Student: What are the target and the starting binder?

Tutor: The target is an Apea-like HEPN domain-containing protein from Pedobacter sp. KBW06, possibly just one domain of it: MHFGFFFDLKAGEEATMNVPDFRPKINSRYQNYNLFRSFLNVCSSTGEAVDDSLLQLLERMIPEKRSELARMDFSKRRDEFSELIKKNEAIKKLPELDSSTKRKAITTTFAQFVKLRNYYTHGKLILNYEKEEYYIQIINKSTGIKMTYGIDRNILKSFLDVGTDLIQLFSIISHGT

The starting design is a 77-residue minibinder: MRRRRLTPSERLRLFAKGFKYYVDLVLAFFLGPDDDLDPFGGDDDDDDDYPARFQIAEQALAAAQAFLAALPRVVRD

Predicted structure:
């Protein structure tokens, strides 16, 4: 497993949709809205699988907090995981986690994973008819600013790869300690 | 008594391989560069690749989702 910085989360421009009513004539390669929604659903389900595996790990490793852990959201469970790998000496002996560089890479990657999972789960799928491109629109709740994030195949691939790597890492920790 | 059983780590590795295979198919047939992929022929702009390419992508997405739905069983044993 190799964790590191791989997400480029640029602020998008504010988008105003002008949607012409002639979708059937758009190039089908990039224009199947239902396929994009189904792919984002796979991304969202991957995020839930990671969170479920994370909860099982945390309940095993911090059983005195089981009730609290079950009521946390994903971001808070990620914070608990980050604290766990910083402080637990048995975990720090695992080859995957035996340096502060490796632990920092994992916590940075996991923070970015949770952020992308929130985009893929809560974002609005928008078609730009002029560019024939799909993107995700997010509204920043604190500022009201609309941001757009293009659907990038490399970022999507990395997101899904990181998801499976995290699930495997949680299993390594569970069986290695 | 014993037949050879996969460990949880081995099962997760096989799960990840299968899931990634179908993700790669979706990316290749849906979001990939067109010049390198033409499994069903045709280069007409009107309708040449839509049914076949998107059908393959839809099937690969369904398979990827099925892998995720099976994950609790993979982890359980």
């Amino acid at each position: 497993m190799h964790f590191g910085f791989f997400f480029d989360l640029k602020a998008g421009e504010e988008a105003t949709m002008n949607v012409p009513d002639f979708r059937p004539k758009i190039n089908s390669r990039y224009q199947n809205y239902n396929l994009f929604r189904s792919f984002l659903n796979v991304c969202s389900s991957t995020g839930e699988a990671v969170d479920d595996s994370l909860l099982q790990l945390l309940e095993r490793m911090i059983p005195e907090k089981r009730s609290e852990l079950a009521r946390m959201d994903f971001s808070k469970r990620r914070d608990e995981f980050s604290e766990l790998i910083k402080k637990n000496e048995a975990i720090k002996k695992l080859p995957e986690l035996d340096s502060s560089t490796k632990r920092k890479a994992i916590t940075t990657t996991f923070a970015q994973f949770v952020k992308l999972r929130n985009y893929y789960t809560h974002g609005k799928l928008i078609l730009n008819y002029e560019k024939e491109e799909y993107y995700i629109q997010i509204i920043n709740k604190s500022t009201g600013i609309k941001m757009t994030y293009g659907i990038d195949r490399n970022i999507l691939k990395s997101f899904l790869d990181v998801g499976t790597d995290l699930i495997q890492l949680f299993s390594i920790i569970s069986h290695g300690t | 008594m014993r037949r050879r059983r996969l460990t949880p780590s081995e099962r997760l590795r096989l799960f990840a391989k299968g899931f990634k295979y179908y993700v790669d198919l979706v990316l290749a047939f849906f979001l990939g560069p067109d010049d390198d992929l033409d499994p069903f022929g045709g280069d007409d702009d009107d309708d040449d690749d839509y049914p076949a390419r998107f059908q393959i992508a839809e099937q690969a997405l369904a398979a990827a989702q099925a892998f995720l739905a099976a994950l609790p069983r993979v982890v359980r044993d």

Student: Where do they meet?

Tutor: The binder's two helices lie against a mostly helical site. It includes the target's hydrophobic Leu35, Phe36, Phe39, Val42, Leu160 and Ile167, and its charged Arg153, Lys157, Asp161 and Asp165. All structures and binding outcomes here are computed, not measured. Each round mutates the parent sequence, meaning the best binder so far, and is judged against it.

Student: I'm tempted to drop Phe30Leu. Would I miss a better binder?

Tutor: Yes, keep it; it is predicted to bind better and becomes the parent sequence. In the first helix, Phe30 rests against target Leu35 and Phe36. Leucine keeps both and adds Phe39, so a smaller, branched side chain may fit this hydrophobic patch more snugly.

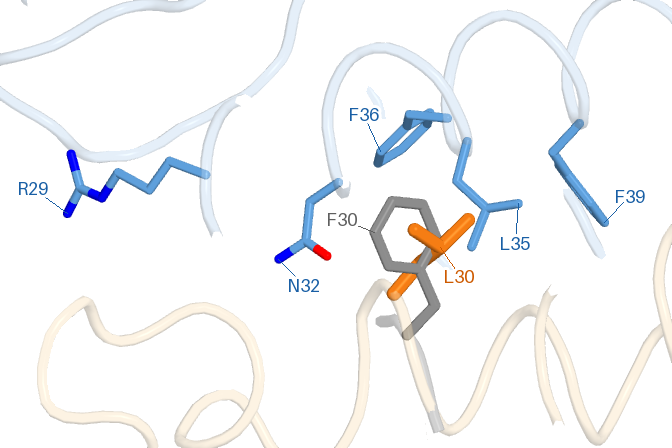
Phe30Leu near target Leu35, Phe36 and Phe39, with the old side chain gray, the new one orange and target residues blue. Here and below, any dashes link polar atoms that lie close in one sampled model; the text counts only contacts that most of the models share.

Student: Does Val23Lys with Pro39Leu improve on the parent sequence?

Tutor: No, predicted binding declines sharply. Val23, in the first helix, touches target Phe39 and Leu160. Lysine gives up Phe39, reaches Thr164 and forms a salt bridge with Asp161, while the binder's new loop leucine finds target Leu35. The pose shifts and contacts along the first helix are lost, so the salt bridge may come at the cost of hydrophobic fit.

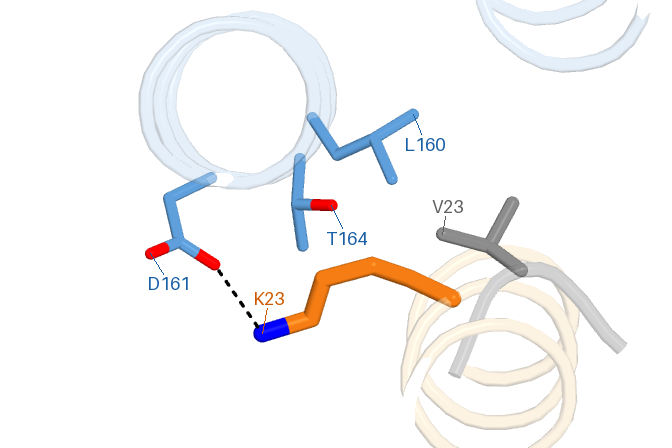
Val23Lys near target Leu160, Asp161 and Thr164, with the old binder laid onto the new pose.

Student: Does binding get worse or better with Tyr50Arg and Leu61Gln?

Tutor: Much worse, most likely; no reliable complex is predicted. Both sit in the second helix, where Tyr50 hydrogen-bonds to target Ser28 and Asn32, and Leu61 nestles among target Leu35, Ser38, Phe39 and Val42. Polar glutamine plausibly suits that oily spot poorly, though the arginine could contribute.

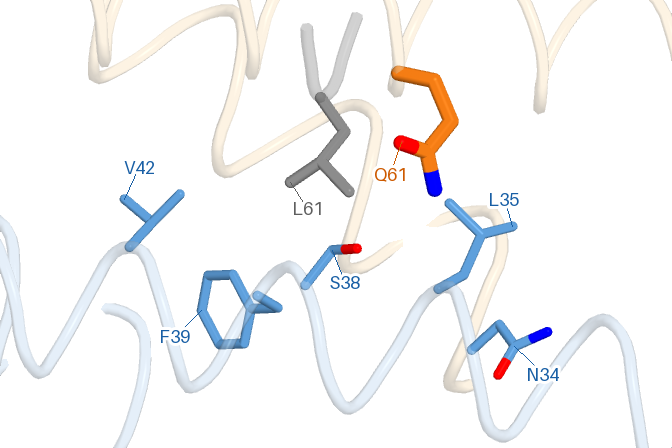
Leu61Gln near target Leu35, Ser38, Phe39 and Val42.

Student: Is Leu12Ile with Pro39Glu affinity-enhancing, affinity-reducing or neutral?

Tutor: Affinity-enhancing, by prediction, and both mutations carry forward. Isoleucine in the first helix touches target Ile167 and Gln168, just as leucine does. The binder's loop position 39 has no lasting target contact either way. The contacts don't explain the gain.

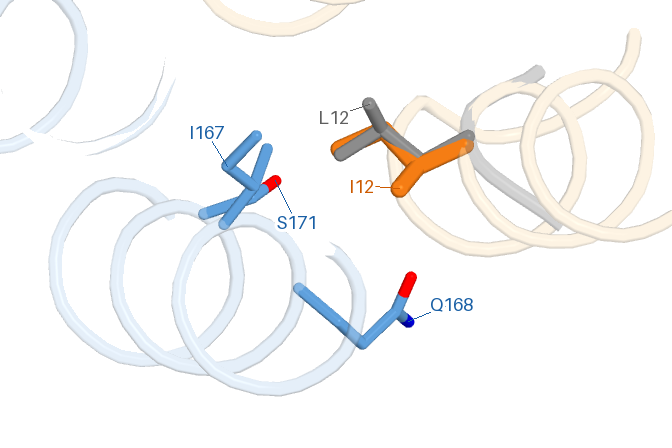
Leu12Ile near target Ile167, Gln168 and Ser171.

Student: Is the Asp43Thr and Leu68Phe variant stronger than the parent sequence?

Tutor: No, it is predicted to be far weaker. Loop position 43 holds no steady contact before or after. In the second helix, Phe68 keeps leucine's contacts with target Ser45 and Thr46 and adds Ala49. But binder Phe19 loses target Thr164, and binder Leu61 loses target Val42, so the bulky ring may unsettle nearby packing.

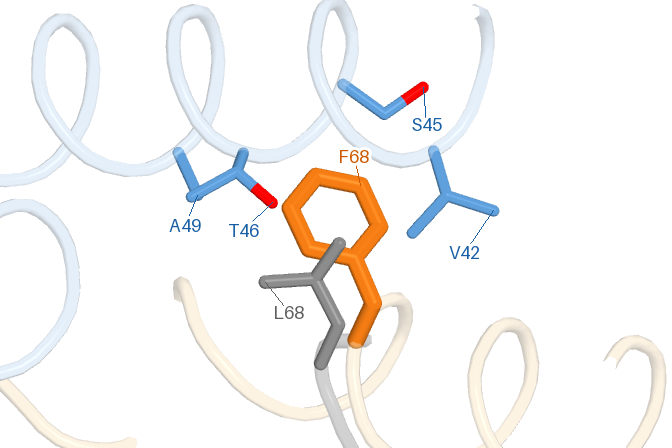
Leu68Phe near target Val42, Ser45, Thr46 and Ala49.

Student: Would skipping Ile12Val with Asp47Thr cost me a better binder?

Tutor: No, predicted binding is about the same, so the parent sequence stays. Valine still reaches target Ile167 and Gln168, suggesting isoleucine's extra carbon is dispensable. Position 47, in the second helix, has no steady partner in either form.

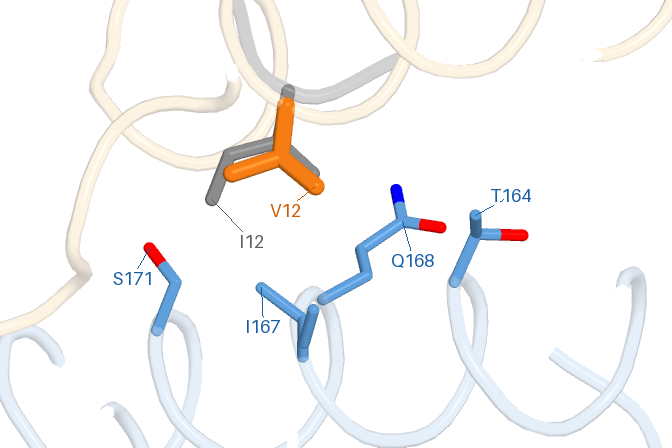
Ile12Val near target Ile167 and Gln168.

Student: Has binding improved with Tyr50Trp and Leu61Tyr?

Tutor: No, it falls steeply in the prediction, which finds no convincing pose. Tyr50 only grazes the target in this parent sequence, whereas Leu61 sits against target Leu35, Ser38, Phe39 and Val42. Tyrosine may be too large and polar there, but the tryptophan's effect can't be separated out.

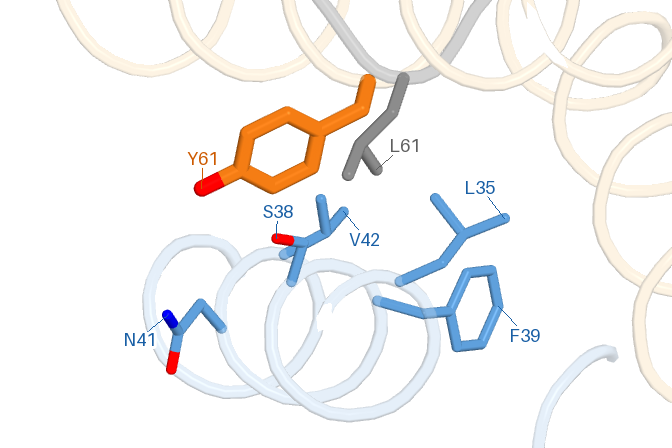
Leu61Tyr near target Leu35, Ser38, Phe39 and Val42.

Student: Which way does binding go with Asp24Leu, Asp47Gly and Val75Lys?

Tutor: Far worse, most likely, with the binder's placement left uncertain. Leucine cannot make the first-helix salt bridge from Asp24 to target Lys157. Asp47 has no steady contact to lose, though glycine could loosen its helix, and Val75 merely brushes target Gln56 and His175. The salt bridge is a plausible cause, but it isn't tested alone.

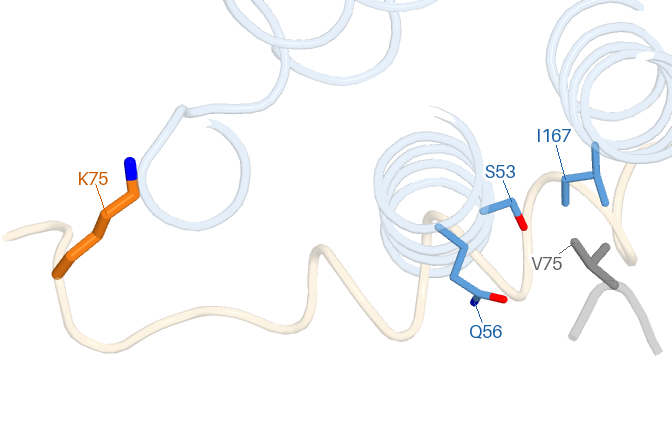
Val75Lys near target Ser53, Gln56 and Ile167, with the variant laid onto the earlier design's pose.

Student: How would you categorise Val23Asn, Leu27Ala and Leu30Glu together?

Tutor: As strongly affinity-reducing in the model, with no trustworthy pose. The original first-helix residues all touch target Phe39. Val23 also meets target Leu160, Leu27 meets Arg153 and Lys157, and Leu30 meets Leu35 and Phe36. Polar, small and charged replacements probably strip this patch of its hydrophobic cover.

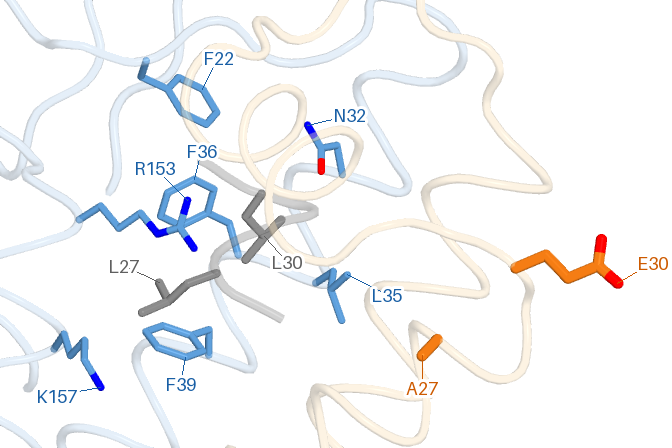
Leu30Glu and Leu27Ala near target Leu35, Phe36, Phe39, Arg153 and Lys157, with the variant laid onto the earlier design's pose.

Student: Do Phe19Leu, Phe54Leu and Glu58Arg make a stronger binder?

Tutor: No, a weaker one is predicted. Phe19, in the first helix, spans target Val42, Leu160 and Thr164; leucine holds none of them steadily. In the second helix, Leu54 keeps target Gln31 but loses Leu35, and position 58 stays marginal. The smaller side chains probably leave gaps.

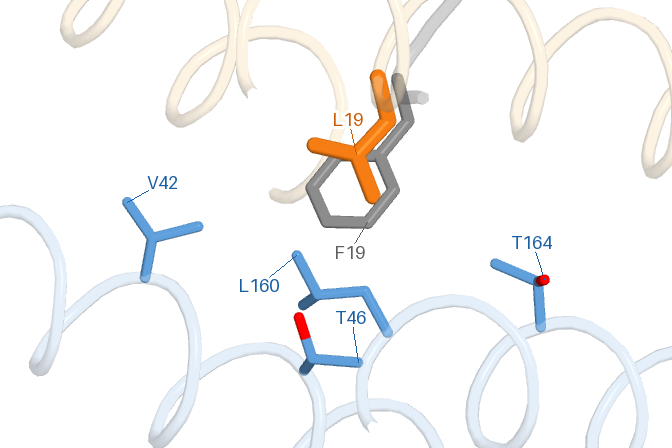
Phe19Leu near target Val42, Leu160 and Thr164.

Student: If I leave out Ser9Pro, Ala28Asp and Val75Ser, am I passing up a better binder?

Tutor: Yes, the combination is predicted to bind better and becomes the parent sequence. Early in the first helix, Ser9 hydrogen-bonds to target Gln168; proline makes a backbone hydrogen bond to it and also leans on Ser171 and Ile172. Ala28 hardly reaches target Arg153, but aspartate forms a salt bridge with it, as binder Asp24 now does too. Position 75 stays peripheral. Added packing and charge pairing could both help, though neither is isolated.

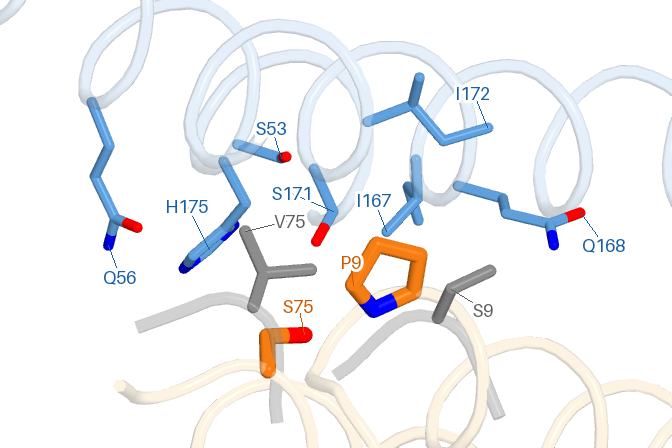
Ser9Pro and Val75Ser near target Gln56, Ile167, Gln168, Ser171 and Ile172.

Student: Compared with that parent sequence, do Glu58Ala and Leu61His improve binding?

Tutor: No, predicted binding drops heavily, and no dependable pose emerges. Glu58 only skims target Leu35, while Leu61 lies against Leu35, Ser38 and Phe39. Histidine, like glutamine and tyrosine, brings polarity to a hydrophobic spot. That points to Leu61 as important, although it never changes alone.

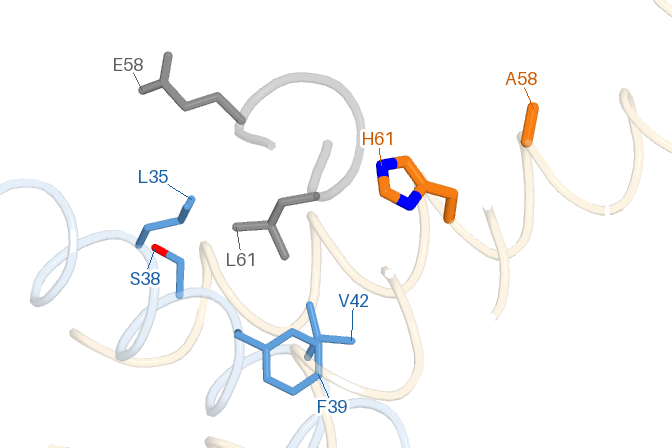
Leu61His and Glu58Ala near target Leu35, Ser38, Phe39 and Val42, with the variant laid onto the earlier design's pose.

Student: Is binding worse or better with Phe19Trp?

Tutor: Worse, most likely. Tryptophan keeps phenylalanine's contacts with target Leu160 and Thr164 but loses Val42. Since the smaller leucine also loses contacts here, shape seems to matter more than bulk.

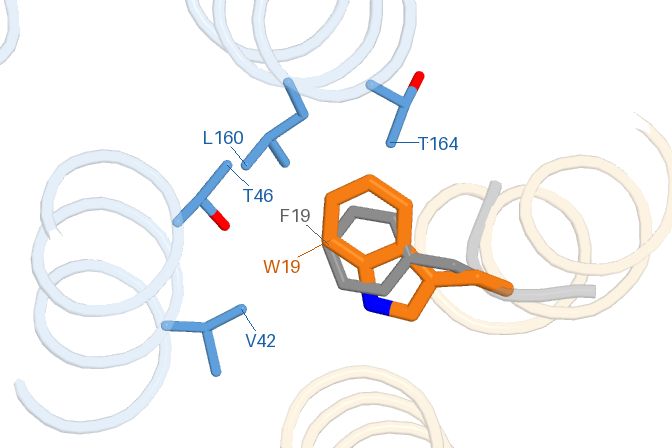
Phe19Trp near target Val42, Leu160 and Thr164.

Student: Does Ala16Tyr with Lys20Asp enhance affinity, reduce it or leave it alone?

Tutor: It greatly reduces predicted affinity. Both are in the first helix, and position 16 touches target Thr164 before and after. Lys20 lies against target Asp161 and forms a salt bridge with Asp165. Aspartate pairs with target Lys157 instead but sits close to the like-charged Asp161, and the pose shifts. Repulsion, tyrosine's bulk or both may be responsible.

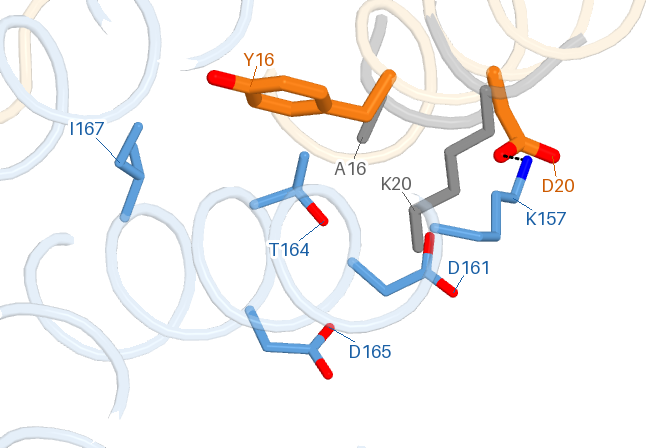
Lys20Asp and Ala16Tyr near target Lys157, Asp161, Thr164 and Asp165.

Student: Is Lys20Arg with Asp34Glu any stronger than the parent sequence?

Tutor: No, it is predicted to be equivalent and isn't kept. Arginine retains the salt bridge to target Asp165, adds one to Asp161 and hydrogen-bonds to Thr164. In the loop, Glu34 still touches target Arg153 but loses aspartate's salt bridge. These changes may cancel, or either positive residue may suffice at position 20.

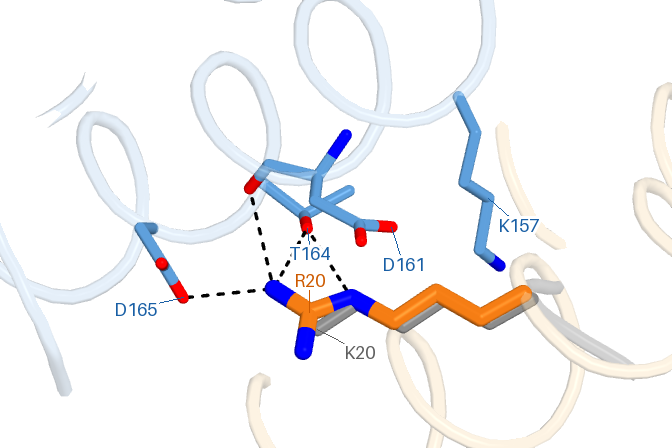
Lys20Arg near target Lys157, Asp161, Thr164 and Asp165.

Student: Can I drop Ile12Ala with Tyr50Met without missing a better binder?

Tutor: You can; predicted binding is on a par, so the parent sequence stands. Alanine keeps target Gln168 but loses Ile167, and methionine gives up tyrosine's hydrogen bond to target Asn32. Small contacts appear elsewhere, such as binder Pro9 with target His175. Neither original side chain seems essential, which further implicates Leu61 in the rounds that changed it alongside Tyr50.

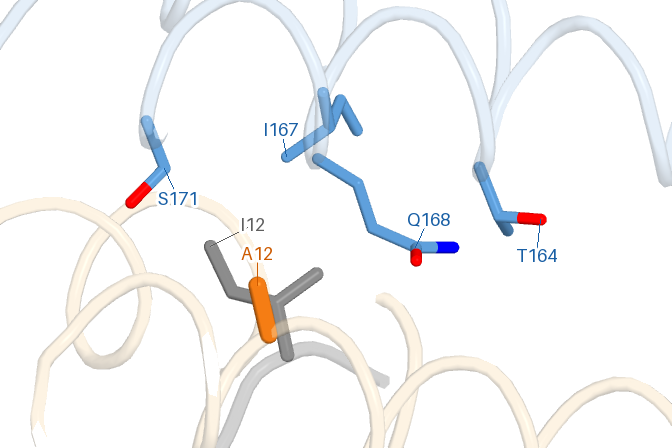
Ile12Ala near target Ile167 and Gln168.

Student: Which design is best overall?

Tutor: The one carrying Ser9Pro, Leu12Ile, Ala28Asp, Phe30Leu, Pro39Glu and Val75Ser. It has a confidently modelled interface and is predicted to bind far better than the start: MRRRRLTPPERIRLFAKGFKYYVDLVLDFLLGPDDDLDEFGGDDDDDDDYPARFQIAEQALAAAQAFLAALPRVSRD

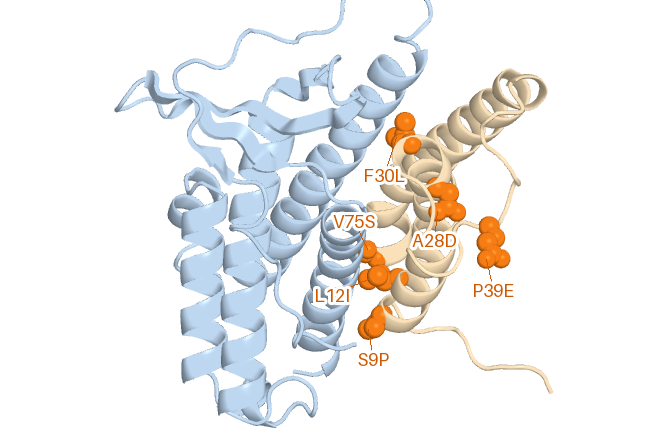
The final complex, with the target pale blue, the binder pale orange and side chains that differ from the start as orange spheres.

Student: So what does this target want from a binder?

Tutor: The predictions favor well-fitted hydrophobic side chains at the centre: binder Val23, Leu27, Leu30 and Leu61 around target Phe39, and binder Phe19 spanning target Val42 and Leu160. The preferences for leucine at 30 and phenylalanine at 19 are clearest, because single mutations test them.

Around that centre, they favor matching charges: binder Asp24, Asp28 and Asp34 toward target Arg153, with Asp24 also reaching Lys157, and lysine or arginine at binder position 20 toward target Asp161 and Asp165. Binder Pro9 adds packing near target Ile172, while binder positions 12 and 50 appear more forgiving.

They suggest avoiding polar or charged residues at binder positions 23, 30 and 61, an acid at 20, the loss of the acid at 24, and larger rings at 16, 19 or 68, though most of that evidence comes from combined mutations.